# Shaping a nanobody against an ArnR1-like domain

A phenylalanine on a loop near the end of the target chain is this site's landmark, with side chains of the starting nanobody (VHH) gathered around it. The target is an ArnR1-like winged helix-turn-helix domain-containing protein from a Candidatus Bathyarchaeota archaeon. All structures here are computer models, and the binding outcomes are predictions drawn from them, not measurements.

Target sequence: MAFERKFQLVKAVLLKLEKKPMRWTPLLKAMIQECGSPPRLYYTLKFLEKNGFAEKILIKDKPHWNITPKGRELLKALLFDAKN

Starting nanobody: QVQLQESGGGLVQAGGSLRLSCAASGRTVSDLLIGWFRQAPGKEREFVAAIVWSLGLTNYADSVKGRFTISRDNAKNTVYLQMNSLKPEDTAVYYCAARDIYSGSTYFDYWGQGTQVTVSS

Predicted complex (target, then binder):
Amino acid sequence: MAFERKFQLVKAVLLKLEKKPMRWTPLLKAMIQECGSPPRLYYTLKFLEKNGFAEKILIKDKPHWNITPKGRELLKALLFDAKN
Amino acid sequence: QVQLQESGGGLVQAGGSLRLSCAASGRTVSDLLIGWFRQAPGKEREFVAAIVWSLGLTNYADSVKGRFTISRDNAKNTVYLQMNSLKPEDTAVYYCAARDIYSGSTYFDYWGQGTQVTVSS
């Protein structure tokens, strides 16, 4: 359960970040149903950052979470089509 | 090139357990998403479970959650599917498949030969 939930949470976070870089508060609002708590989202983002799938960038001097090229490849792998 | 070899299939009574193995060879497994698919006669192939090797992230089809567990053995380059509480509906040929996460491919490019699982009532 915990590890399977982490898979779904990683996928969901990357899906949000695929659309645009996001500041913490809008990302938390978008993710609260999936993550259940701010710490769980935070640790998921740090996991992604540590492994090179997400990064913090500055947009107008404000930090945003952003998906990396490596993160986009992971997301594609998590969204695979069973027909192939 | 990745070669995948399934084993562990067989006949089991409903409620029983079986463990499938998928041995991977030919290259480093660290960049692979490895999973299990199954196909019953006359039906489309369906996803069962998958693991992102380097991260240990697992995903399951709804029909098998709570009954099946995917895991890996790094020393043997082998993925396991532990199948518990088996039902006749689980009867199918089970295929191991793999995809290189970082190649840009959206397909599972590597497939094993399949192993038959038959669950009798």
């Amino acid at each position: 359960m915990a590890f399977e939930r982490k898979f779904q949470l990683v996928k969901a976070v990357l899906l949000k970040l695929e659309k645009k870089p996001m500041r913490w508060t809008p990302l938390l609002k978008a993710m609260i149903q999936e993550c259940g708590s701010p710490p769980r989202l935070y640790y998921t983002l740090k996991f992604l950052e540590k492994n090179g799938f997400a990064e913090k960038i500055l947009i107008k001097d404000k930090p945003h979470w952003n998906i990396t090229p490596k993160g986009r490849e992971l997301l594609k792998a998590l969204l695979f089509d069973a027909k192939n | 090139q990745v070669q995948l070899q399934e084993s562990g299939g067989g006949l089991v009574q409903a409620g029983g357990s079986l463990r499938l193995s998928c041995a991977a060879s030919g290259r480093t497994v660290s960049d692979l998403l490895i999973g299990w698919f199954r196909q019953a006669p006359g039906k489309e192939r369906e996803f069962v479970a998958a693991i992102v090797w380097s991260l240990g992230l697992t995903n399951y089809a709804d029909s098998v959650k709570g009954r099946f567990t995917i895991s890996r053995d790094n020393a043997k380059n082998t993925v396991y599917l532990q199948m518990n509480s088996l039902k006749p509906e689980d009867t199918a040929v089970y295929y191991c498949a793999a995809r290189d996460i970082y190649s840009g491919s959206t397909y599972f490019d590597y497939w094993g030969q399949g192993t038959q699982v038959t669950v009798s009532s």

The landmark is target F80. Numbering runs sequentially along each chain rather than following an antibody scheme. Each step makes substitutions in the incumbent, the best design so far, and is judged against it. Substitutions are carried forward only when they produce a new incumbent.

## CDR2 and the target's first helix

What does L57Q do in CDR2? It is predicted to weaken binding. Binder L57 rests against target K6, F7 and V10, whereas the glutamine variant has no reliable pose. A polar amide probably suits this largely nonpolar patch less well.

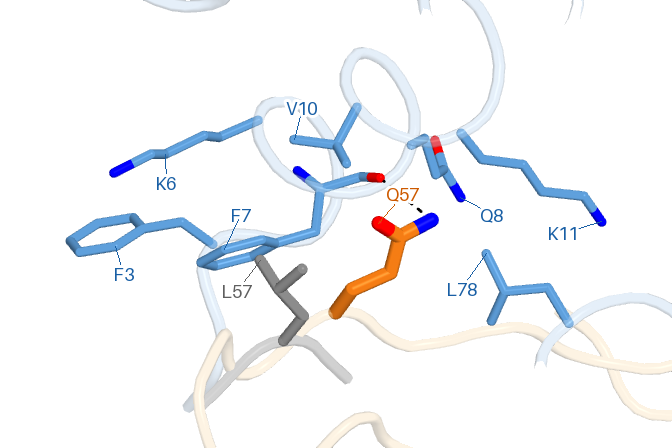
L57Q beside target K6, F7 and V10, with the old side chain gray, the new one orange and target residues blue. The close-ups each come from a single predicted structure, whose polar contacts are dashed; the text counts only contacts that most of the models share.

How does L57D fare at the same spot? Computed binding goes down, again without a dependable pose. Aspartate might seem a partner for target K6, but it is short, and its charge would be costly to bury beside target F7 and V10.

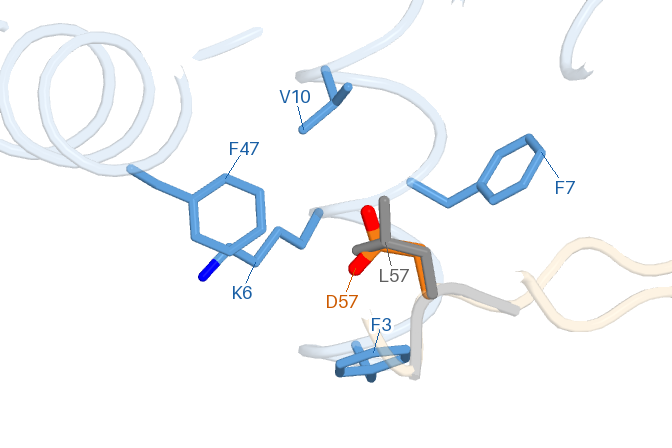
L57D, laid onto the earlier design's pose, near target K6, F7 and V10.

## CDR3, CDR1 and the target's far end

What follows from R99L+Y107K in CDR3? The pair is predicted to boost binding greatly and becomes the incumbent. Binder L99 keeps the arginine's contact with target A77 but gives up its hydrogen bond to the target K76 backbone. Binder K107 has no steady partner, where tyrosine touched target N84. These losses do not explain the gain. Leucine may suit the nonpolar surroundings, but neither substitution can be credited alone.

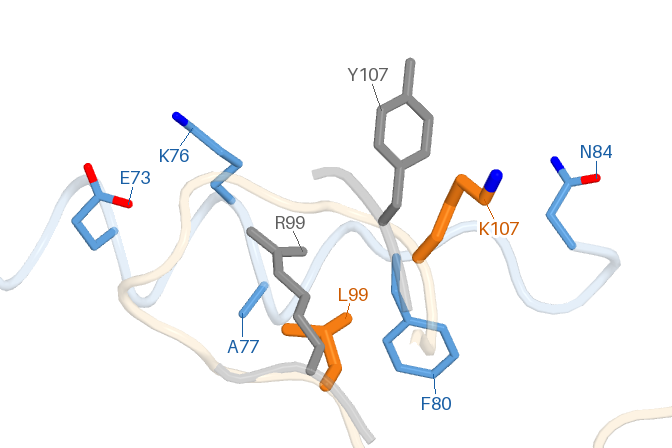
R99L+Y107K with target K76, A77, F80 and N84.

And L33M, in CDR1? The modelled interaction gets stronger, making this the incumbent. In the preceding design the leucine touches only target F80, while methionine reaches target A77 too. Its longer, flexible chain plausibly fills the space between them while staying nonpolar.

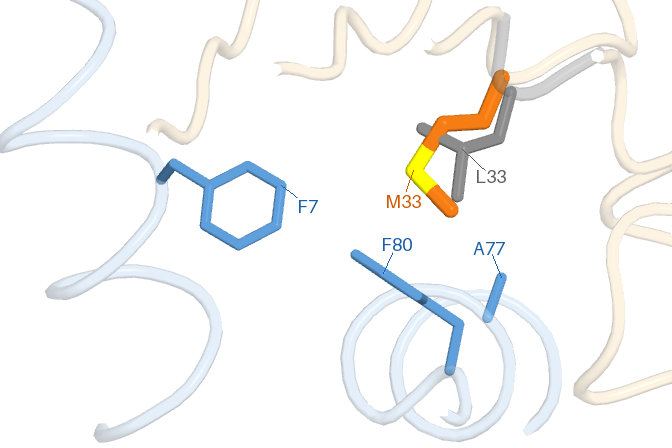
L33M beside target A77 and F80.

## Across the CDR loops

What comes of L57I+G104E+S105E? This is a far poorer predicted binder, and it cannot be placed reliably. Isoleucine branches closer to the backbone than leucine, which could spoil the fit against target K6, F7 and V10. Binder G104 grazed target E73 and K76, and S105 had no steady partner, so the added acids may bring repulsion from target E73 with little in return.

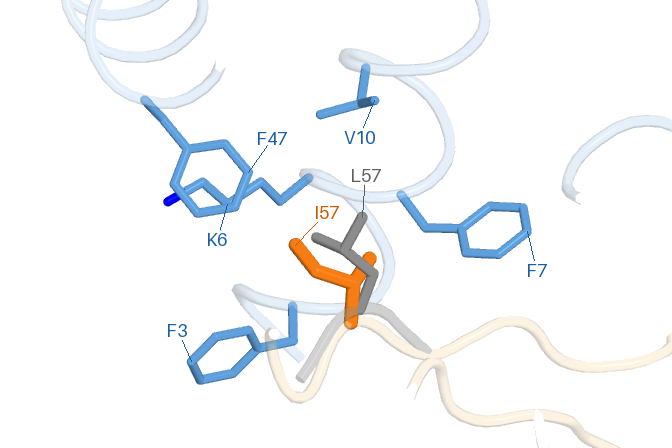
L57I, laid onto the earlier design's pose, near target K6, F7 and V10.

How does CDR3 respond to I101H+T106S? Computed binding drops sharply, and the pose becomes uncertain. Binder I101 lay against target L74 and A77, while T106 touched target K76 and made a backbone-to-backbone hydrogen bond with target D81. A polar ring and a missing methyl group could each loosen this packing.

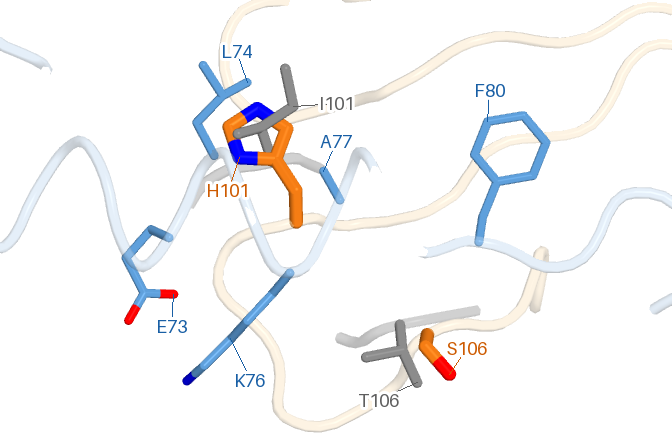
I101H+T106S with target L74, K76 and A77.

What is the effect of T58M in CDR2? It is predicted to strengthen binding and joins the incumbent. Threonine only brushes target F3, E4 and F7, but methionine settles against the F3 ring. Sulfur and aliphatic carbon pair well with aromatic rings, so the extra reach is the likely benefit.

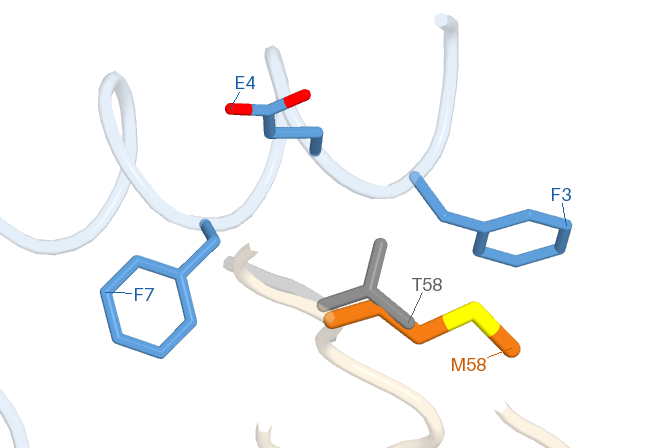
T58M near target F3, E4 and F7.

Where does L55M+G56S+L57D lead? The modelled interaction gets much weaker, with no trustworthy pose. Binder L55 occupied a patch formed by target F47, N51, F53 and L74, and G56 skimmed target F3. L57D has already lowered computed binding alone, so it is a likely contributor, though the other substitutions may add to the loss.

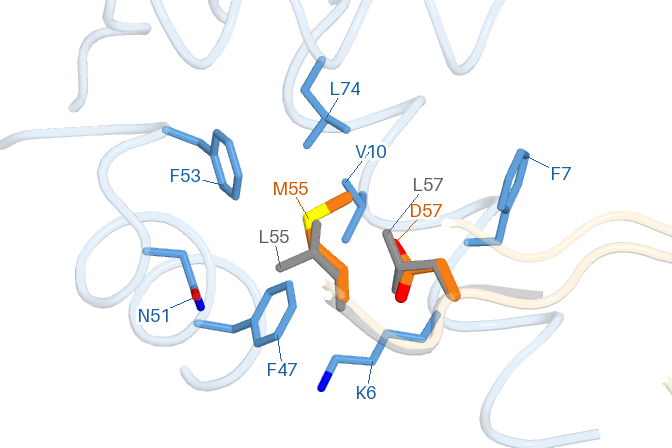
L55M and L57D, laid onto the earlier design's pose, with target F7, V10, F47, F53 and L74.

What about M33V+V52Y+T106D, spanning all the CDRs? It is predicted to diminish binding severely and gives no convincing pose. Valine has less reach toward target A77 and F80, tyrosine adds bulk where binder V52 grazed target F7 and L78, and aspartate brings negative charge near target D81. Any of these could be responsible.

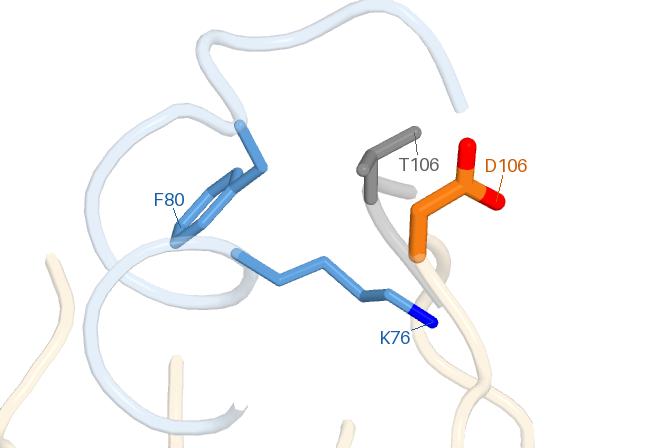
T106D near target K76 and F80.

What does L57P do to CDR2? Computed binding falls steeply, leaving no reliable pose. Proline restricts the backbone and lacks leucine's reach toward target K6, F7, V10 and F47. With polar, charged, differently branched and cyclic replacements all unsettling the model, leucine's shape seems to matter alongside its hydrophobicity.

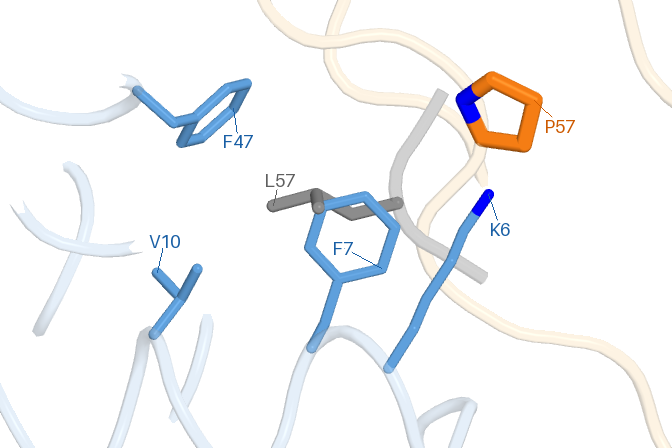
L57P beside target K6, F7, V10 and F47.

## Around target A77 and the hydrophobic patches

How do the positive charges of M33R+L99K fare? They are predicted to weaken binding. Both new side chains hydrogen-bond to the target A77 backbone, and binder R33 forms a salt bridge with target D81. However, position 33 leaves target F80, binder I101 leaves target L74, and binder N59 switches its hydrogen bond from target Q8 to D81. The new polar bonds apparently do not repay the lost packing and the cost of burying charge.

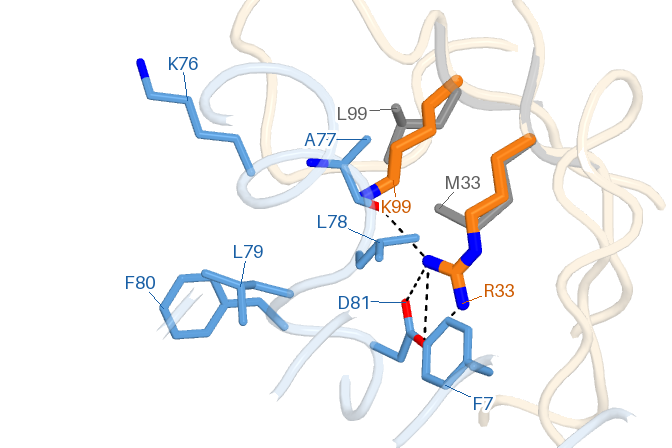
M33R+L99K with target F7, A77, F80 and D81.

What happens with L99F+Y102F+F108I? The result is a much poorer predicted binder whose placement is uncertain. A ring at binder 99 may crowd target A77, while isoleucine at 108 removes the ring that met target F80 and N84. Binder 102 also loses its hydroxyl near target K70 and E73. The effects cannot be separated.

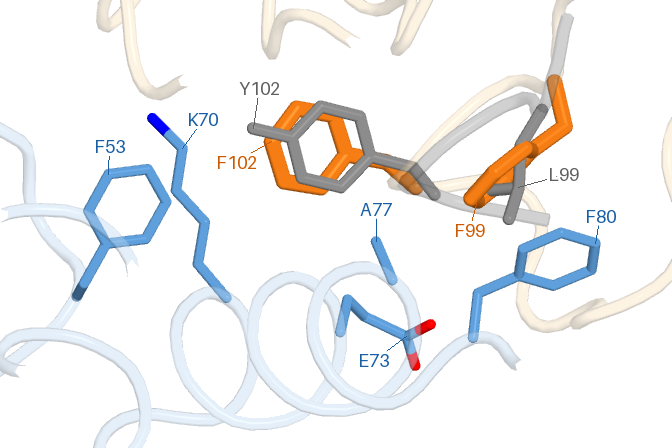
L99F and Y102F with target K70, E73, A77 and F80.

What does L55F+Y102H bring? Computed binding goes down. Binder F55 still meets target F47, N51 and F53 but loses L74, and neighbouring binder L57 loses target F47. Binder H102 gains a hydrogen bond to target E73, which seems not to offset the altered packing.

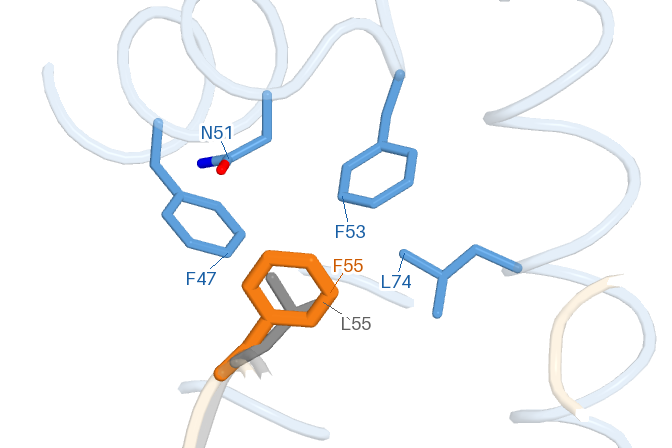
L55F among target F47, N51, F53 and L74.

How does M58T+L99I compare? The modelled interaction gets weaker. Returning to threonine gives up the close contact with target F3, and binder 99 shifts from target A77 to F80. Since T58M raised computed binding alone, its reversal is the likelier cause.

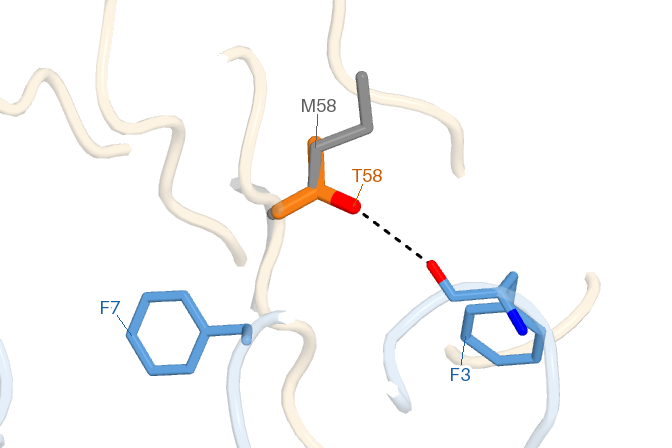
M58T near target F3 and F7.

And M58T+L99K+K107Y? It is predicted to diminish binding greatly. The hold on target F3 loosens again, binder 99 moves from target A77 to F80, and binder I101 loses target L74. Both residues at binder 107 touch target N84. Lysine in nonpolar surroundings may compound the loss at 58, though this is not isolated.

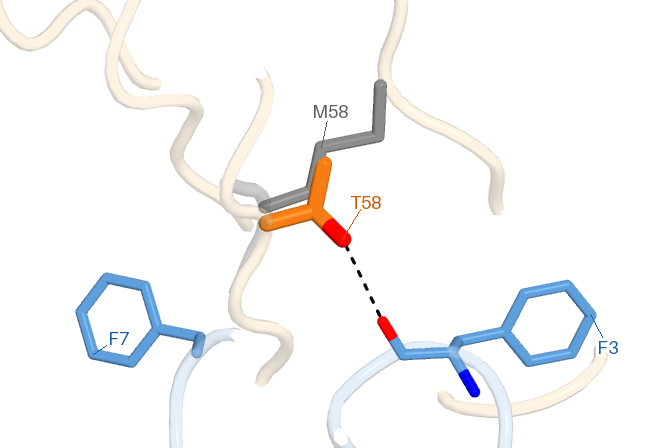
M58T, from the combined variant, beside target F3 and F7.

## The target's F80 loop and the helices nearby

What does F108L do at the base of CDR3? Computed binding falls sharply. Binder F108 lies against target F80 and N84, with a backbone hydrogen bond to the latter, whereas leucine only skims this loop. Binder M33 also loses target A77, and framework contacts with target A82 and N84 disappear. The ring appears to brace the whole neighbourhood.

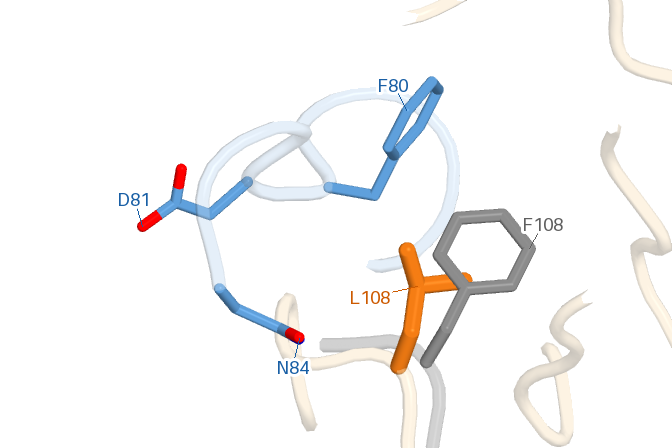
F108L beside target F80, D81 and N84.

Where does L55I+F108W land? It is a poorer predicted binder. Binder I55 loses target L74, as phenylalanine did, while W108 keeps target F80 but loses N84. Binder V52 and L57 pick up target L74 and L78 respectively, apparently without compensating. Staying hydrophobic or aromatic does not guarantee the same fit.

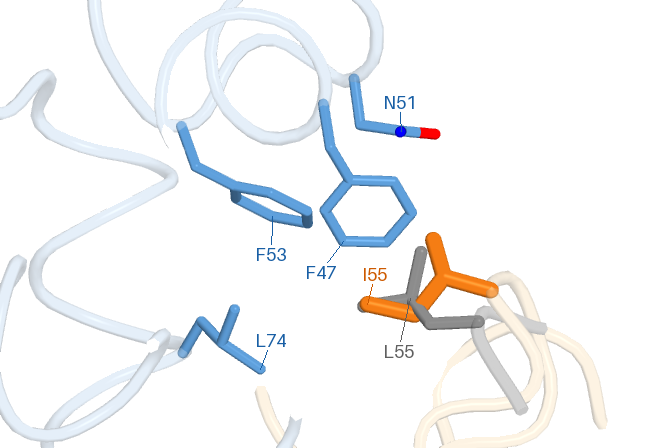
L55I among target F47, N51, F53 and L74.

What is the effect of N59G in CDR2? It is predicted to weaken binding greatly. Asparagine lies against target F7 and hydrogen-bonds to target Q8, while glycine makes no such bond and hardly reaches F7. Binder L57 loses target F7 too, suggesting that N59 helps position its neighbours.

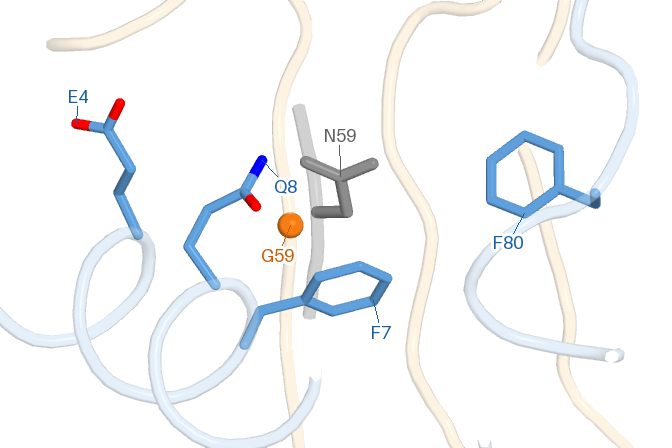
N59G near target F7 and Q8.

What comes of L99I+Y102S+S105T in CDR3? Computed binding goes up, and this becomes the incumbent. Binder I99 stays on target A77, and position 105 still only grazes target K76 and A77. Serine gives up tyrosine's packing on target K70 and E73, while binder I101 trades target A77 for E73. The loop may settle more comfortably, but the contacts do not clearly explain the gain or assign it to any one substitution.

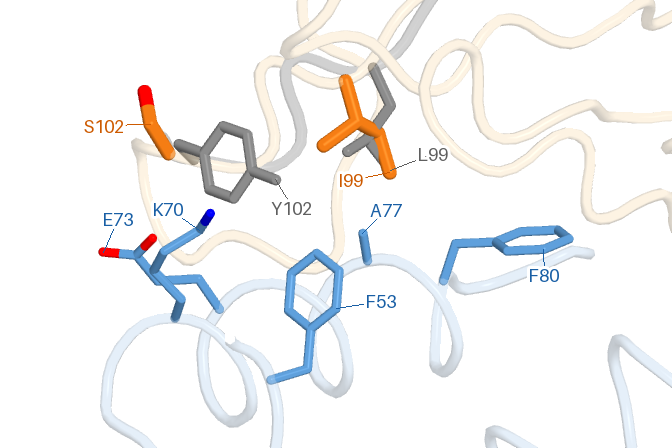
L99I and Y102S with target K70, E73, A77 and F80.

## What this target wants

The best design overall carries L33M+T58M+R99I+Y102S+S105T+Y107K. It is a far better predicted binder than the start, and its interface is modelled with confidence.

Final nanobody: QVQLQESGGGLVQAGGSLRLSCAASGRTVSDLMIGWFRQAPGKEREFVAAIVWSLGLMNYADSVKGRFTISRDNAKNTVYLQMNSLKPEDTAVYYCAAIDISSGTTKFDYWGQGTQVTVSS

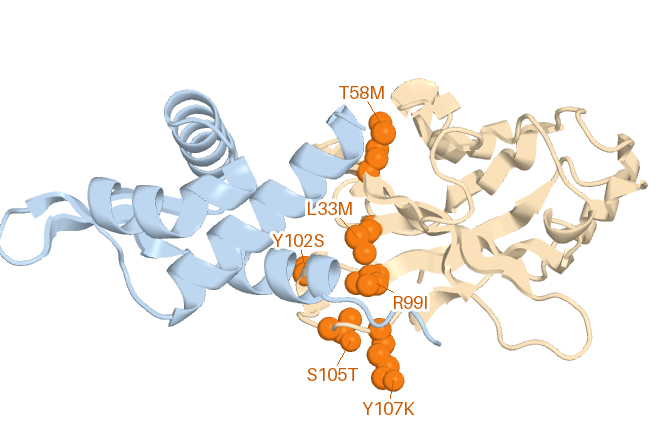
The final complex, with the target pale blue, the binder pale orange and side chains that differ from the start as orange spheres.

Along CDR2, the predictions favor closely fitted nonpolar side chains: leucine at binder 55 against target F47, F53 and L74, leucine at 57 against target K6, F7 and V10, and methionine at 58 against target F3. Asparagine at binder 59 adds an important hydrogen bond to target Q8.

Around target A77 and F80, they favor methionine at binder 33, leucine or isoleucine at 99, and phenylalanine at 108. Binder I101 on target L74 and T106 beside target K76 and D81 are worth keeping, though neither was changed alone. In the final model the framework contributes too, with binder F47 on target F80 and salt bridges from binder E44 and K65 to target K83 and E4 respectively.

The predictions argue against placing charge in the nonpolar patches, replacing binder L57, removing the side chain at 59 or the ring at 108, and trading good packing for extra polar bonds.